Student: The target is a cyclic nucleotide-binding domain-containing protein from Bacteroidota: MNKNLLKENILKNVEISNADMNKICDHFEPYTVQKGEFLLTQGSICKFEGFVLEGCFRVFTLDKKGNENTLYFAAKDWWLMDLDSFMNQTPSDLNMQALENSKVLMIDKSNKQFLYEQLPVVEKLFRIMSQKSIAAWQRRVVRNHSLTAKERYQYFIDTYSEIASKLTDRQISSYLGITHEFLSKIKKKKE

The starting binder is an antibody Fv: VH: EVQLVESGGGLVKPGGSLRLSCAASGFAFRAYDMHWVRQTPEKRLEWVATISNNGGSTYFPDSVKGRFTISRDNAKNSLYLQMNSLRAEDTAVYYCARTSEDEQPLQPYGMGVWGQGTTVTVSS VL: DIVMTQTPLSLSVTPGQPASISCKSSQRLVDDLVPKNLNWYLQKPGQSPQLLIYYASNRASGVPDRFSGSGSGTDFTLKISRVEAEDVGVYYCMQNLQLPYTFGGGTKVEIK

A model of the two together, with the target as the first chain:
């Protein structure tokens, strides 16, 4: 399985030698996932950190009433994990489901720890990615407080256009935290 | 169908003033930082101003600082550039532009949406 | 201010042949979060600039894969693997490491 996309993603975050790059990539194993299959189910321990080569995943939680609350989507060039469950090896509150046939590169905790110990650049890489992710989540929280549902929908379609083309309205409304019916009304009103 | 349309350009004498407008449509305007960039007759591109999405922060290069003011009206989806004490070297096509963001992780990275520009000529 | 120097100033290319444009910055374009703070723009005749490449090597949405960017530190390159008629125009690099954001002087690409 071609790992060039992972190499390109890593280079967005750090300067790194070819030797160190190859050593990192050698610890990622490929997996093929069929549409509708789960990489992680709520209550299970997340044993991997994943990088999506192809396809699309939905990461969501179920509340006590069985309602789906979508946290994010992960497609080509996205990282995919439950960091809390992965770091602590405790049961996850999340589900990760393939929305189409997908390919993922995965690393387990012991191999990631080995890379931390052998390659100082790996700590820099994951620090930078974590800081970028925290900043992105903070901006999403700010938008949820400051934008209308219509504006959040327009922002999502504009910013995540490729991912949005792969989603149903029910999935988009779950991500936006609004009802399917309300999203349908927003889409019909172009004013 | 994301659009930015500039207006307000024209001929003005040195020392004069102009106010440029940029009308935004097709996207959630108030979610984005906005910019003005100008292109001189020699085809050089120069960044002129930036304003944050809520209007709380503004930035300018030294060449226009103190003479230009950037503002936005998020209720009207409009961006403005007030240009005072104009000089011959301010002659340019002025573009408004919107910040673009990387899809993962979401990070601003440049100016991915540009208007068609409005021409400002400063001459005696 | 960071000075951005592009070479060549102009380039005349036979259709289907490769093209290469160099951009040099007066200081390294690296910070803690982004190791390559360089963007490439194309301005086609009669049009406004359009973003081609961000963070030195990432193609913007809708940009054909014949465009590729590379480089780090102070030296950056835009390559077009096979020049097509719609690729004519002026190419600009831009640094977004620090204010004021600055552009290169431009490289005009023509077909002939």
């Amino acid at each position: 399985m071609n790992k060039n996309l992972l190499k390109e993603n890593i280079l967005k975050n750090v300067e790194i030698s070819n030797a160190d790059m190859n050593k990192i990539c050698d610890h990622f194993e490929p997996y093929t996932v069929q549409k509708g299959e789960f990489l992680l189910t709520q209550g299970s321990i997340c044993k991997f950190e994943g990088f999506v080569l192809e396809g699309c995943f939905r990461v969501f939680t179920l509340d006590k009433k069985g309602n789906e609350n979508t946290l994010y989507f992960a497609a080509k060039d996205w990282w995919l994990m439950d960091l809390d469950s992965f770091m602590n090896q405790t049961p996850s509150d999340l589900n990760m489901q393939a929305l189409e046939n997908s390919k993922v590169l995965m690393i387990d905790k012991s191999n990631k720890q080995f890379l931390y110990e052998q390659l100082p650049v790996v700590e820099k890489l994951f620090r930078i990615m974590s800081q970028k992710s925290i900043a992105a989540w903070q901006r999403r929280v700010v938008r949820n407080h400051s934008l209308t549902a219509k504006e959040r929908y327009q922002y999502f379609i504009d910013t995540y256009s490729e991912i949005a083309s792969k989603l149903t309205d029910r999935q988009i409304s779950s991500y936006l935290g609004i009802t399917h019916e309300f999203l349908s009304k927003i889409k019909k009103k172009k004013e | 169908e994301v659009q930015l349309v500039e207006s307000g350009g024209g001929l003005v004498k040195p020392g004069g003033s102009l106010r440029l407008s940029c009308a935004a449509s097709g996207f959630a305007f108030r979610a984005y930082d906005m910019h003005w960039v100008r292109q001189t007759p020699e085809k050089r591109l120069e960044w002129v101003a930036t304003i944050s999405n809520n209007g709380g922060s503004t930035y300018f290069p030294d060449s226009v600082k103190g003479r230009f003011t950037i503002s936005r009206d998020n209720a009207k989806n409009s961006l403005y550039l007030q240009m005072n004490s104009l000089r011959a070297e301010d002659t340019a096509v002025y573009y408004c532009a919107r910040t673009s963001e990387d899809e993962q992780p979401l990070q601003p990275y440049g100016m991915g949406v540009w208007g068609q520009g409005t021409t400002v000529t400063v001459s005696s | 201010d960071i000075v951005m120097t592009q070479t060549p100033l102009s380039l005349s290319v036979t259709p289907g042949q490769p093209a290469s444009i160099s951009c040099k910055s007066s200081q390294r374009l690296v910070d803690d979060l982004v190791p390559k703070n360089l963007n490439w723009y194309l301005q086609k005749p009669g049009q406004s600039p359009q973003l081609l490449i961000y963070y030195a090597s990432n193609r913007a949405s809708g940009v054909p894969d014949r465009f590729s960017g590379s480089g780090s530190g102070t030296d950056f390159t835009l390559k077009i693997s096979r020049v097509e008629a719609e690729d004519v125009g002026v190419y600009y690099c831009m640094q977004n490491l620090q204010l004021p954001y600055t552009f290169g002087g431009g490289t005009k690409v023509e077909i002939k």

How does it sit?

Tutor: With each chain numbered sequentially, heavy-chain CDR-H1 lies against target L147, E151 and Y155, while CDR-H3 reaches W78, K132, R139 and D158. The light chain meets target K12 to E15, Q131 and K132. All structures and binding effects here come from computation, not measurement.

Student: The first round changes heavy-chain A to E at position 28, light-chain D to N at 32 and light-chain L to Y at 33. The old residues touch target E151, I128 (faintly), and Q131 and K132, respectively. What happens?

Tutor: It is a predicted loss, with no reliable pose. Glutamate might repel target E151, but no substitution can be singled out.

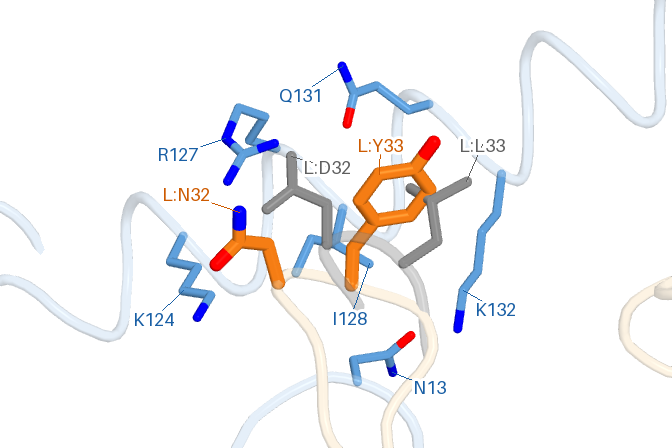
Light-chain L to Y at 33 and D to N at 32, overlaid on the earlier pose near target I128, Q131 and K132, with old side chains gray, new orange and target blue. Here and below, any dashes link polar atoms that lie close in one sampled model; the discussion ignores those that don't recur across predictions.

Student: What about heavy-chain D to E at position 102 and Q to E at 107, with light-chain K to V at 36? D102 grazes target K12, Q107 rests against target K132, and K36 has no stable contact.

Tutor: Again the prediction is a loss, and the placement is too uncertain to explain it.

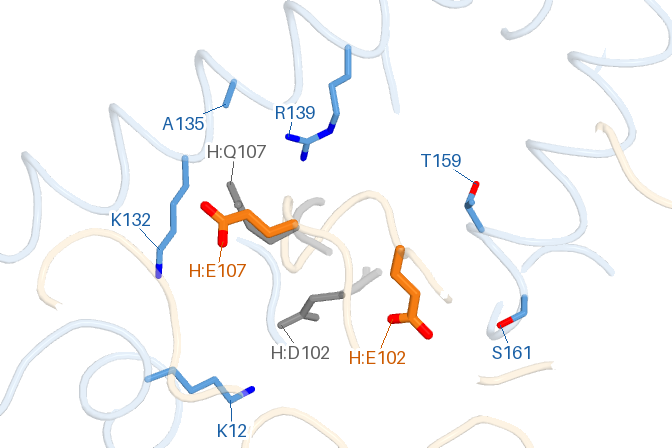
Heavy-chain Q to E at 107 and D to E at 102, with target K12, K132 and R139.

Student: And heavy-chain R to L at position 98, with light-chain L to R at 33? R98 forms a salt bridge with target D158, and L33 meets target Q131 and K132.

Tutor: That brings a predicted loss, without a trustworthy pose. Removing a salt bridge and putting positive charge near target K132 could both hurt.

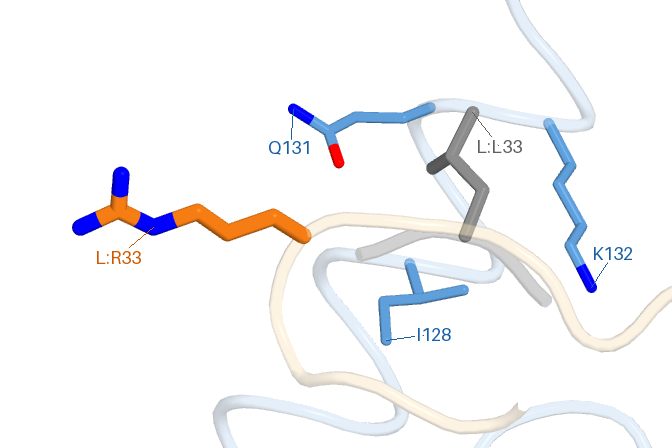
Light-chain L to R at 33, overlaid on the earlier pose beside target Q131 and K132.

Student: Next come light-chain D to E at position 32 and V to G at 34. D32 brushes target I128, while V34 has no lasting contact.

Tutor: A large predicted gain makes this the template, the design that subsequent substitutions build on. E32 only grazes target R127 and I128, G34 grazes target N13 and I128, and light-chain N58 loses its hydrogen bond to target K12. These contacts explain little; perhaps glycine lets the loop settle more comfortably.

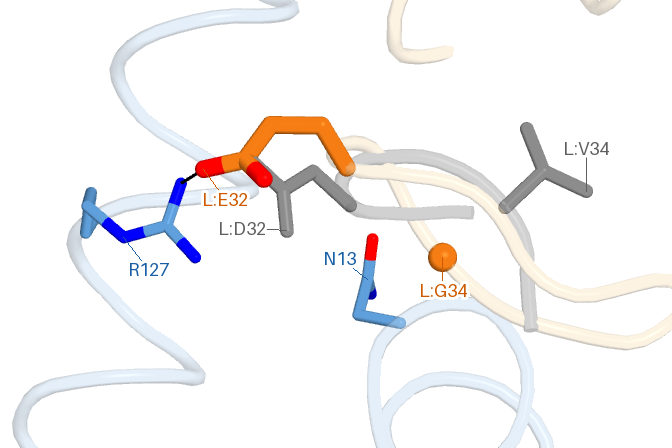
Light-chain D to E at 32 and V to G at 34, with target N13 and R127.

Student: What of heavy-chain G to A at position 110, with light-chain P to N at 35? G110 has no regular contact, and P35 lies against target K12, N13 and V14.

Tutor: The predicted loss is large, and no dependable pose emerges. Either substitution might alter loop shape.

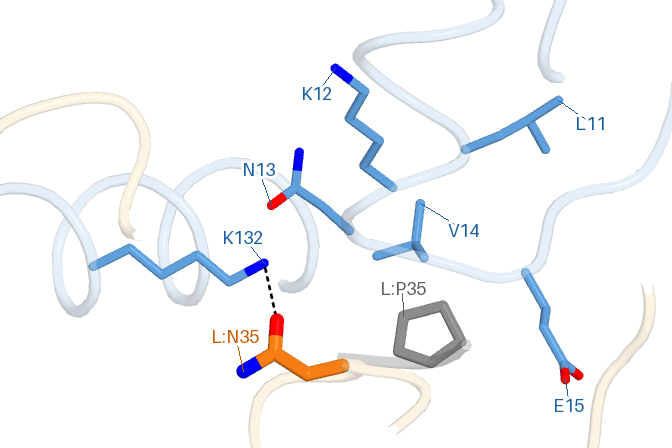
Light-chain P to N at 35, with target K12, N13, V14 and K132.

Student: How about heavy-chain P to W at position 105 alone? The proline touches target K132.

Tutor: This gives a predicted gain and becomes the template. Tryptophan spreads across target M129, K132 and S133, so its broad ring probably covers that helix better. Heavy-chain E101 also gains a salt bridge to target R143, though heavy-chain Y32 loses its hydrogen bond to target T159.

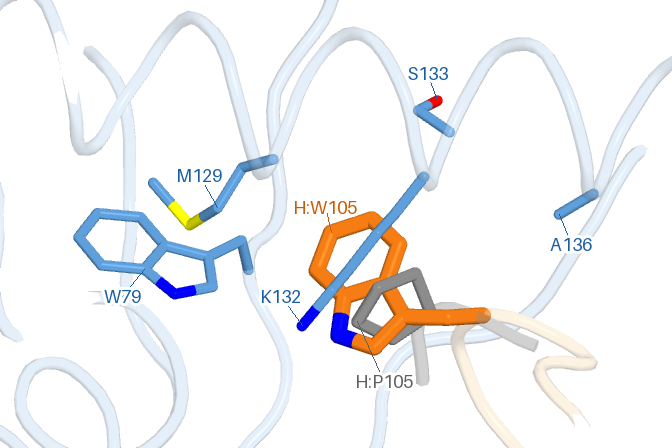
Heavy-chain P to W at 105, with target M129, K132 and S133.

Student: The next round combines heavy-chain Y to T at position 32, heavy-chain L to E at 106 and light-chain L to V at 33. The old residues contact target Y155 and D158, A136 and R139, and K132, respectively.

Tutor: Together they produce a predicted loss. E106 forms salt bridges with target R139 and R143, but heavy-chain E101 loses its own to R143, and T32 has no steady partner. The new bridges may not repay the cost of burying a charge.

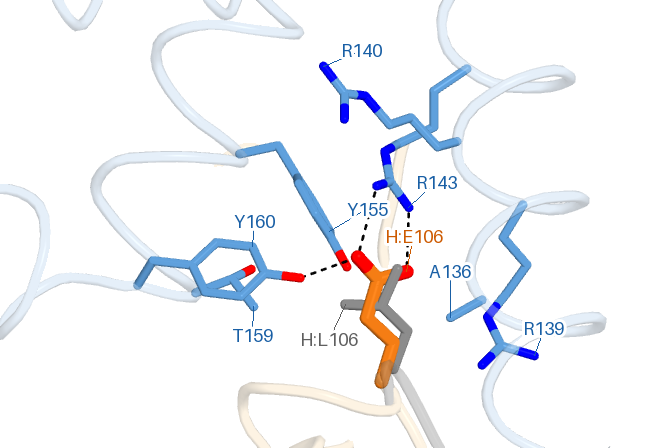
Heavy-chain L to E at 106, with target R139, R143, Y155 and Y160.

Student: And heavy-chain L to F at position 106, with light-chain V to L at 30? L106 sits against target A136 and R139; V30 has no stable contact.

Tutor: A large loss is predicted. Phenylalanine reaches target R143, Y155, T159 and Y160, yet heavy-chain E101 and Y32 lose their bonds to target R143 and D158. The ring may crowd its neighbours, although it is not the only change.

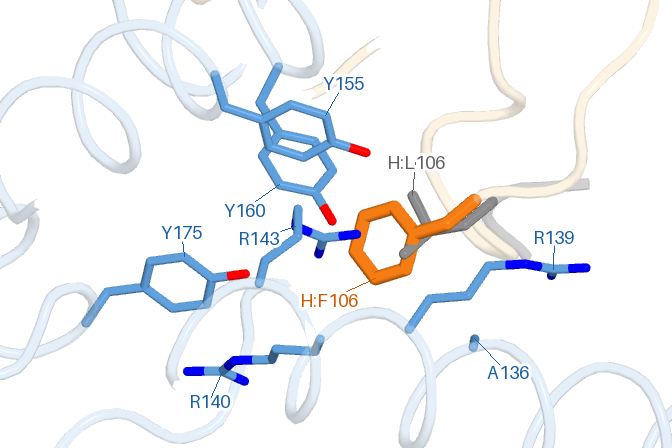
Heavy-chain L to F at 106, with target A136, R143, Y155 and Y160.

Student: What about that same heavy-chain L to G at position 106, with heavy-chain G to A at the noncontacting position 110?

Tutor: This too is a predicted loss. G106 makes a backbone hydrogen bond to target R139, but leucine's packing is gone. That gap may be the cost, or A110 may strain the loop.

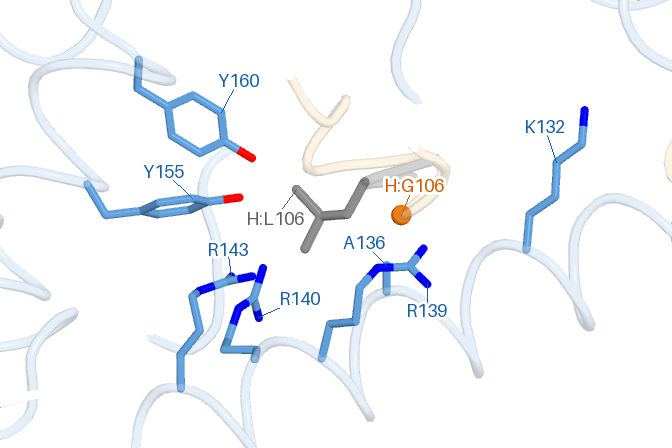
Heavy-chain L to G at 106, with target A136 and R139.

Student: Now take heavy-chain R to K at position 30, with light-chain E to N at 32 and N to T at 58. R30 contacts target S146, L147 and E151, E32's backbone bonds to target R127, and N58 touches target K12.

Tutor: Predicted binding is about unchanged. Salt bridges to target E151 and D158 disappear, while heavy-chain A28 picks up target Q154, Y155 and D158, possibly compensating. The template stays.

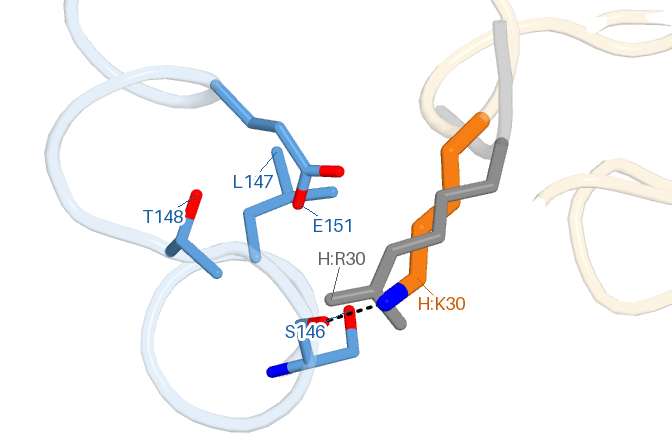
Heavy-chain R to K at 30, with target S146, L147 and E151.

Student: What does light-chain L to V at position 33 do alone? The leucine leans on target K132.

Tutor: The prediction hardly moves, so leucine remains. Valine's backbone hydrogen-bonds to K132, suggesting that a smaller aliphatic side chain suffices.

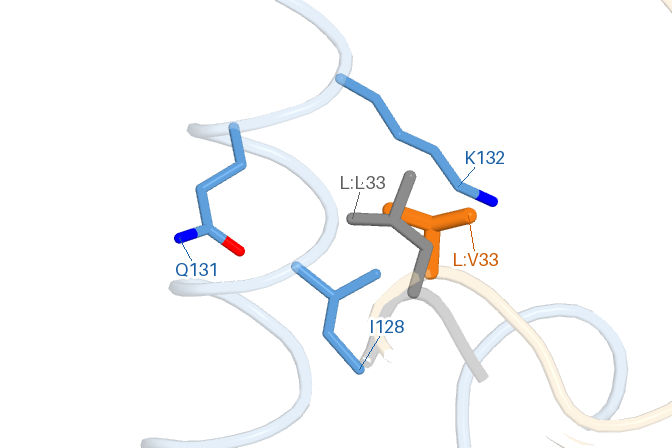
Light-chain L to V at 33, with target Q131 and K132.

Student: And heavy-chain Y to V at position 32? The tyrosine lies against target Y155 and hydrogen-bonds to target D158.

Tutor: It comes out level in predicted binding and is not kept. Valine makes no consistent contact, so the tyrosine's interactions seem dispensable.

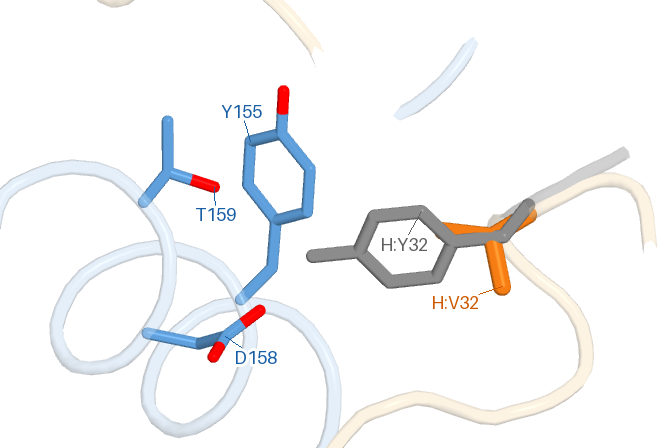
Heavy-chain Y to V at 32, with target Y155 and D158.

Student: How about heavy-chain Q to I at position 104? Glutamine touches target W78 and hydrogen-bonds to the backbone of target W79.

Tutor: Neither gain nor loss is predicted, and the template stands. Isoleucine rests against target D77 and W78, perhaps trading the hydrogen bond for packing.

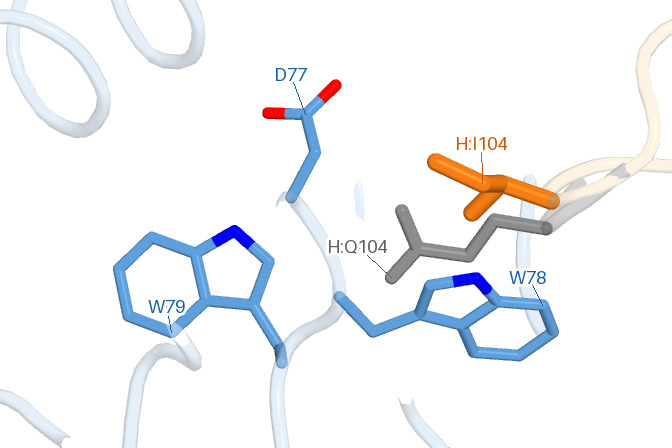
Heavy-chain Q to I at 104, with target D77, W78 and W79.

Student: Next is heavy-chain A to P at position 28, with light-chain V to L at 30. A28 touches target E151; V30 has no regular partner.

Tutor: The pair yields a predicted loss. Proline adds target Q154 and Y155, and L30 brushes target E15, but light-chain P35 leaves target K12. L30 also appears in the phenylalanine round, making it a suspect in both.

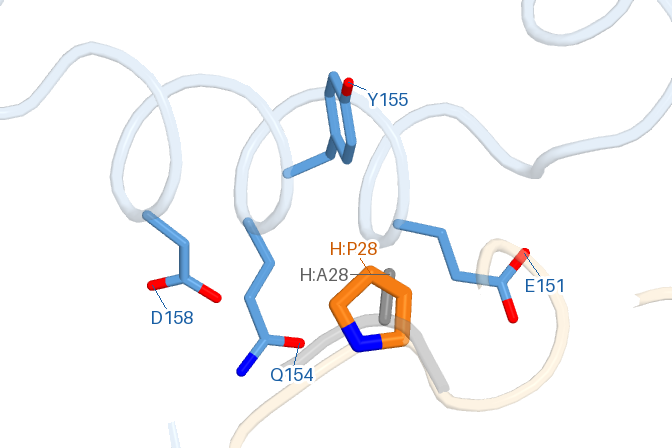
Heavy-chain A to P at 28, with target E151, Q154 and Y155.

Student: What of heavy-chain W to P at position 105 and L to P at 106? Between them, the old residues cover target M129, K132, S133, A136 and R139.

Tutor: Here the predicted loss is large. P105 reaches only target K132, and heavy-chain E101 loses its bridge to target R143. Losing the ring probably matters, and adjacent prolines may constrain the loop.

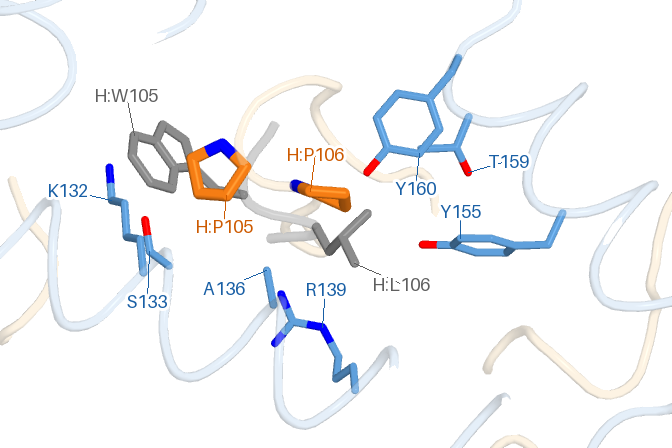
Heavy-chain W to P at 105 and L to P at 106, with target K132, A136 and R139.

Student: And heavy-chain T to S at position 99, with light-chain P to N at 35 and S to T at 57? Only P35 has steady contacts, with target K12 to V14.

Tutor: A predicted gain makes this the template. N35 hydrogen-bonds to target K132, T57 grazes target K12, and S99 has no stable contact. The new bond may help, but N35 also features in a large predicted loss alongside heavy-chain A110, so the accompanying substitutions seem to matter.

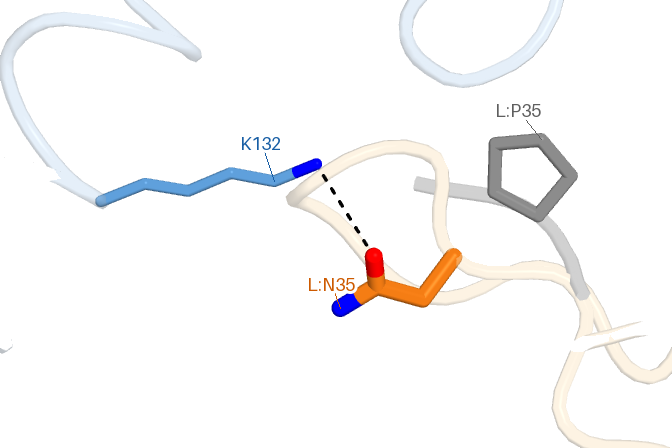
Light-chain P to N at 35 beside target K132, with the old binder overlaid on the new pose.

Student: Which design ranks highest overall?

Tutor: That last template, a large predicted gain over the start: VH: EVQLVESGGGLVKPGGSLRLSCAASGFAFRAYDMHWVRQTPEKRLEWVATISNNGGSTYFPDSVKGRFTISRDNAKNSLYLQMNSLRAEDTAVYYCARSSEDEQWLQPYGMGVWGQGTTVTVSS VL: DIVMTQTPLSLSVTPGQPASISCKSSQRLVDELGNKNLNWYLQKPGQSPQLLIYYATNRASGVPDRFSGSGSGTDFTLKISRVEAEDVGVYYCMQNLQLPYTFGGGTKVEIK

It carries heavy-chain S99 and W105, and light-chain E32, G34, N35 and T57.

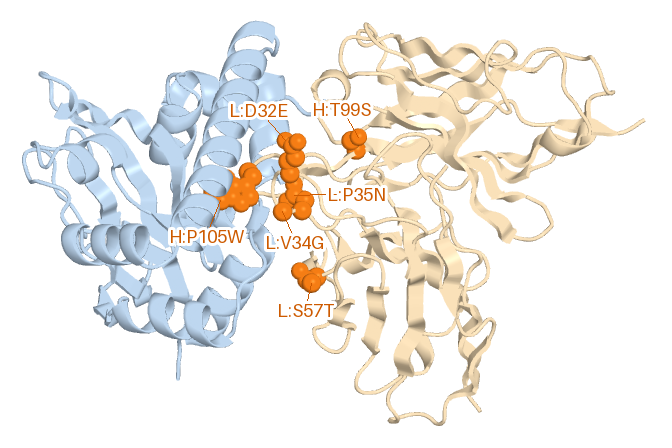
The final complex, with the target pale blue, the binder pale orange and side chains differing from the start as orange spheres.

Student: So what does this target want from a binder?

Tutor: The predictions favor a broad aromatic at heavy-chain 105 against target M129, K132 and S133, the only gain traced to a single substitution. At heavy-chain 106 they favor leucine against target A136, although every alternative comes with other changes. Around these, heavy-chain R30, R98 and E101 pair with the opposite charges of target E151, D158 and R143.

On the light chain, they favor E32 with G34, leucine or valine at 33, and, in the final combination, a polar N35 facing target K132. Heavy-chain 32 tolerates valine, and 104 tolerates isoleucine.

With the caution that combined substitutions require, they argue against glutamate, phenylalanine, glycine or proline at heavy-chain 106, alanine at heavy-chain 110, leucine at light-chain 30, and tyrosine or arginine at light-chain 33. They also disfavor extra contacts that come at the expense of heavy-chain E101's bridge to target R143.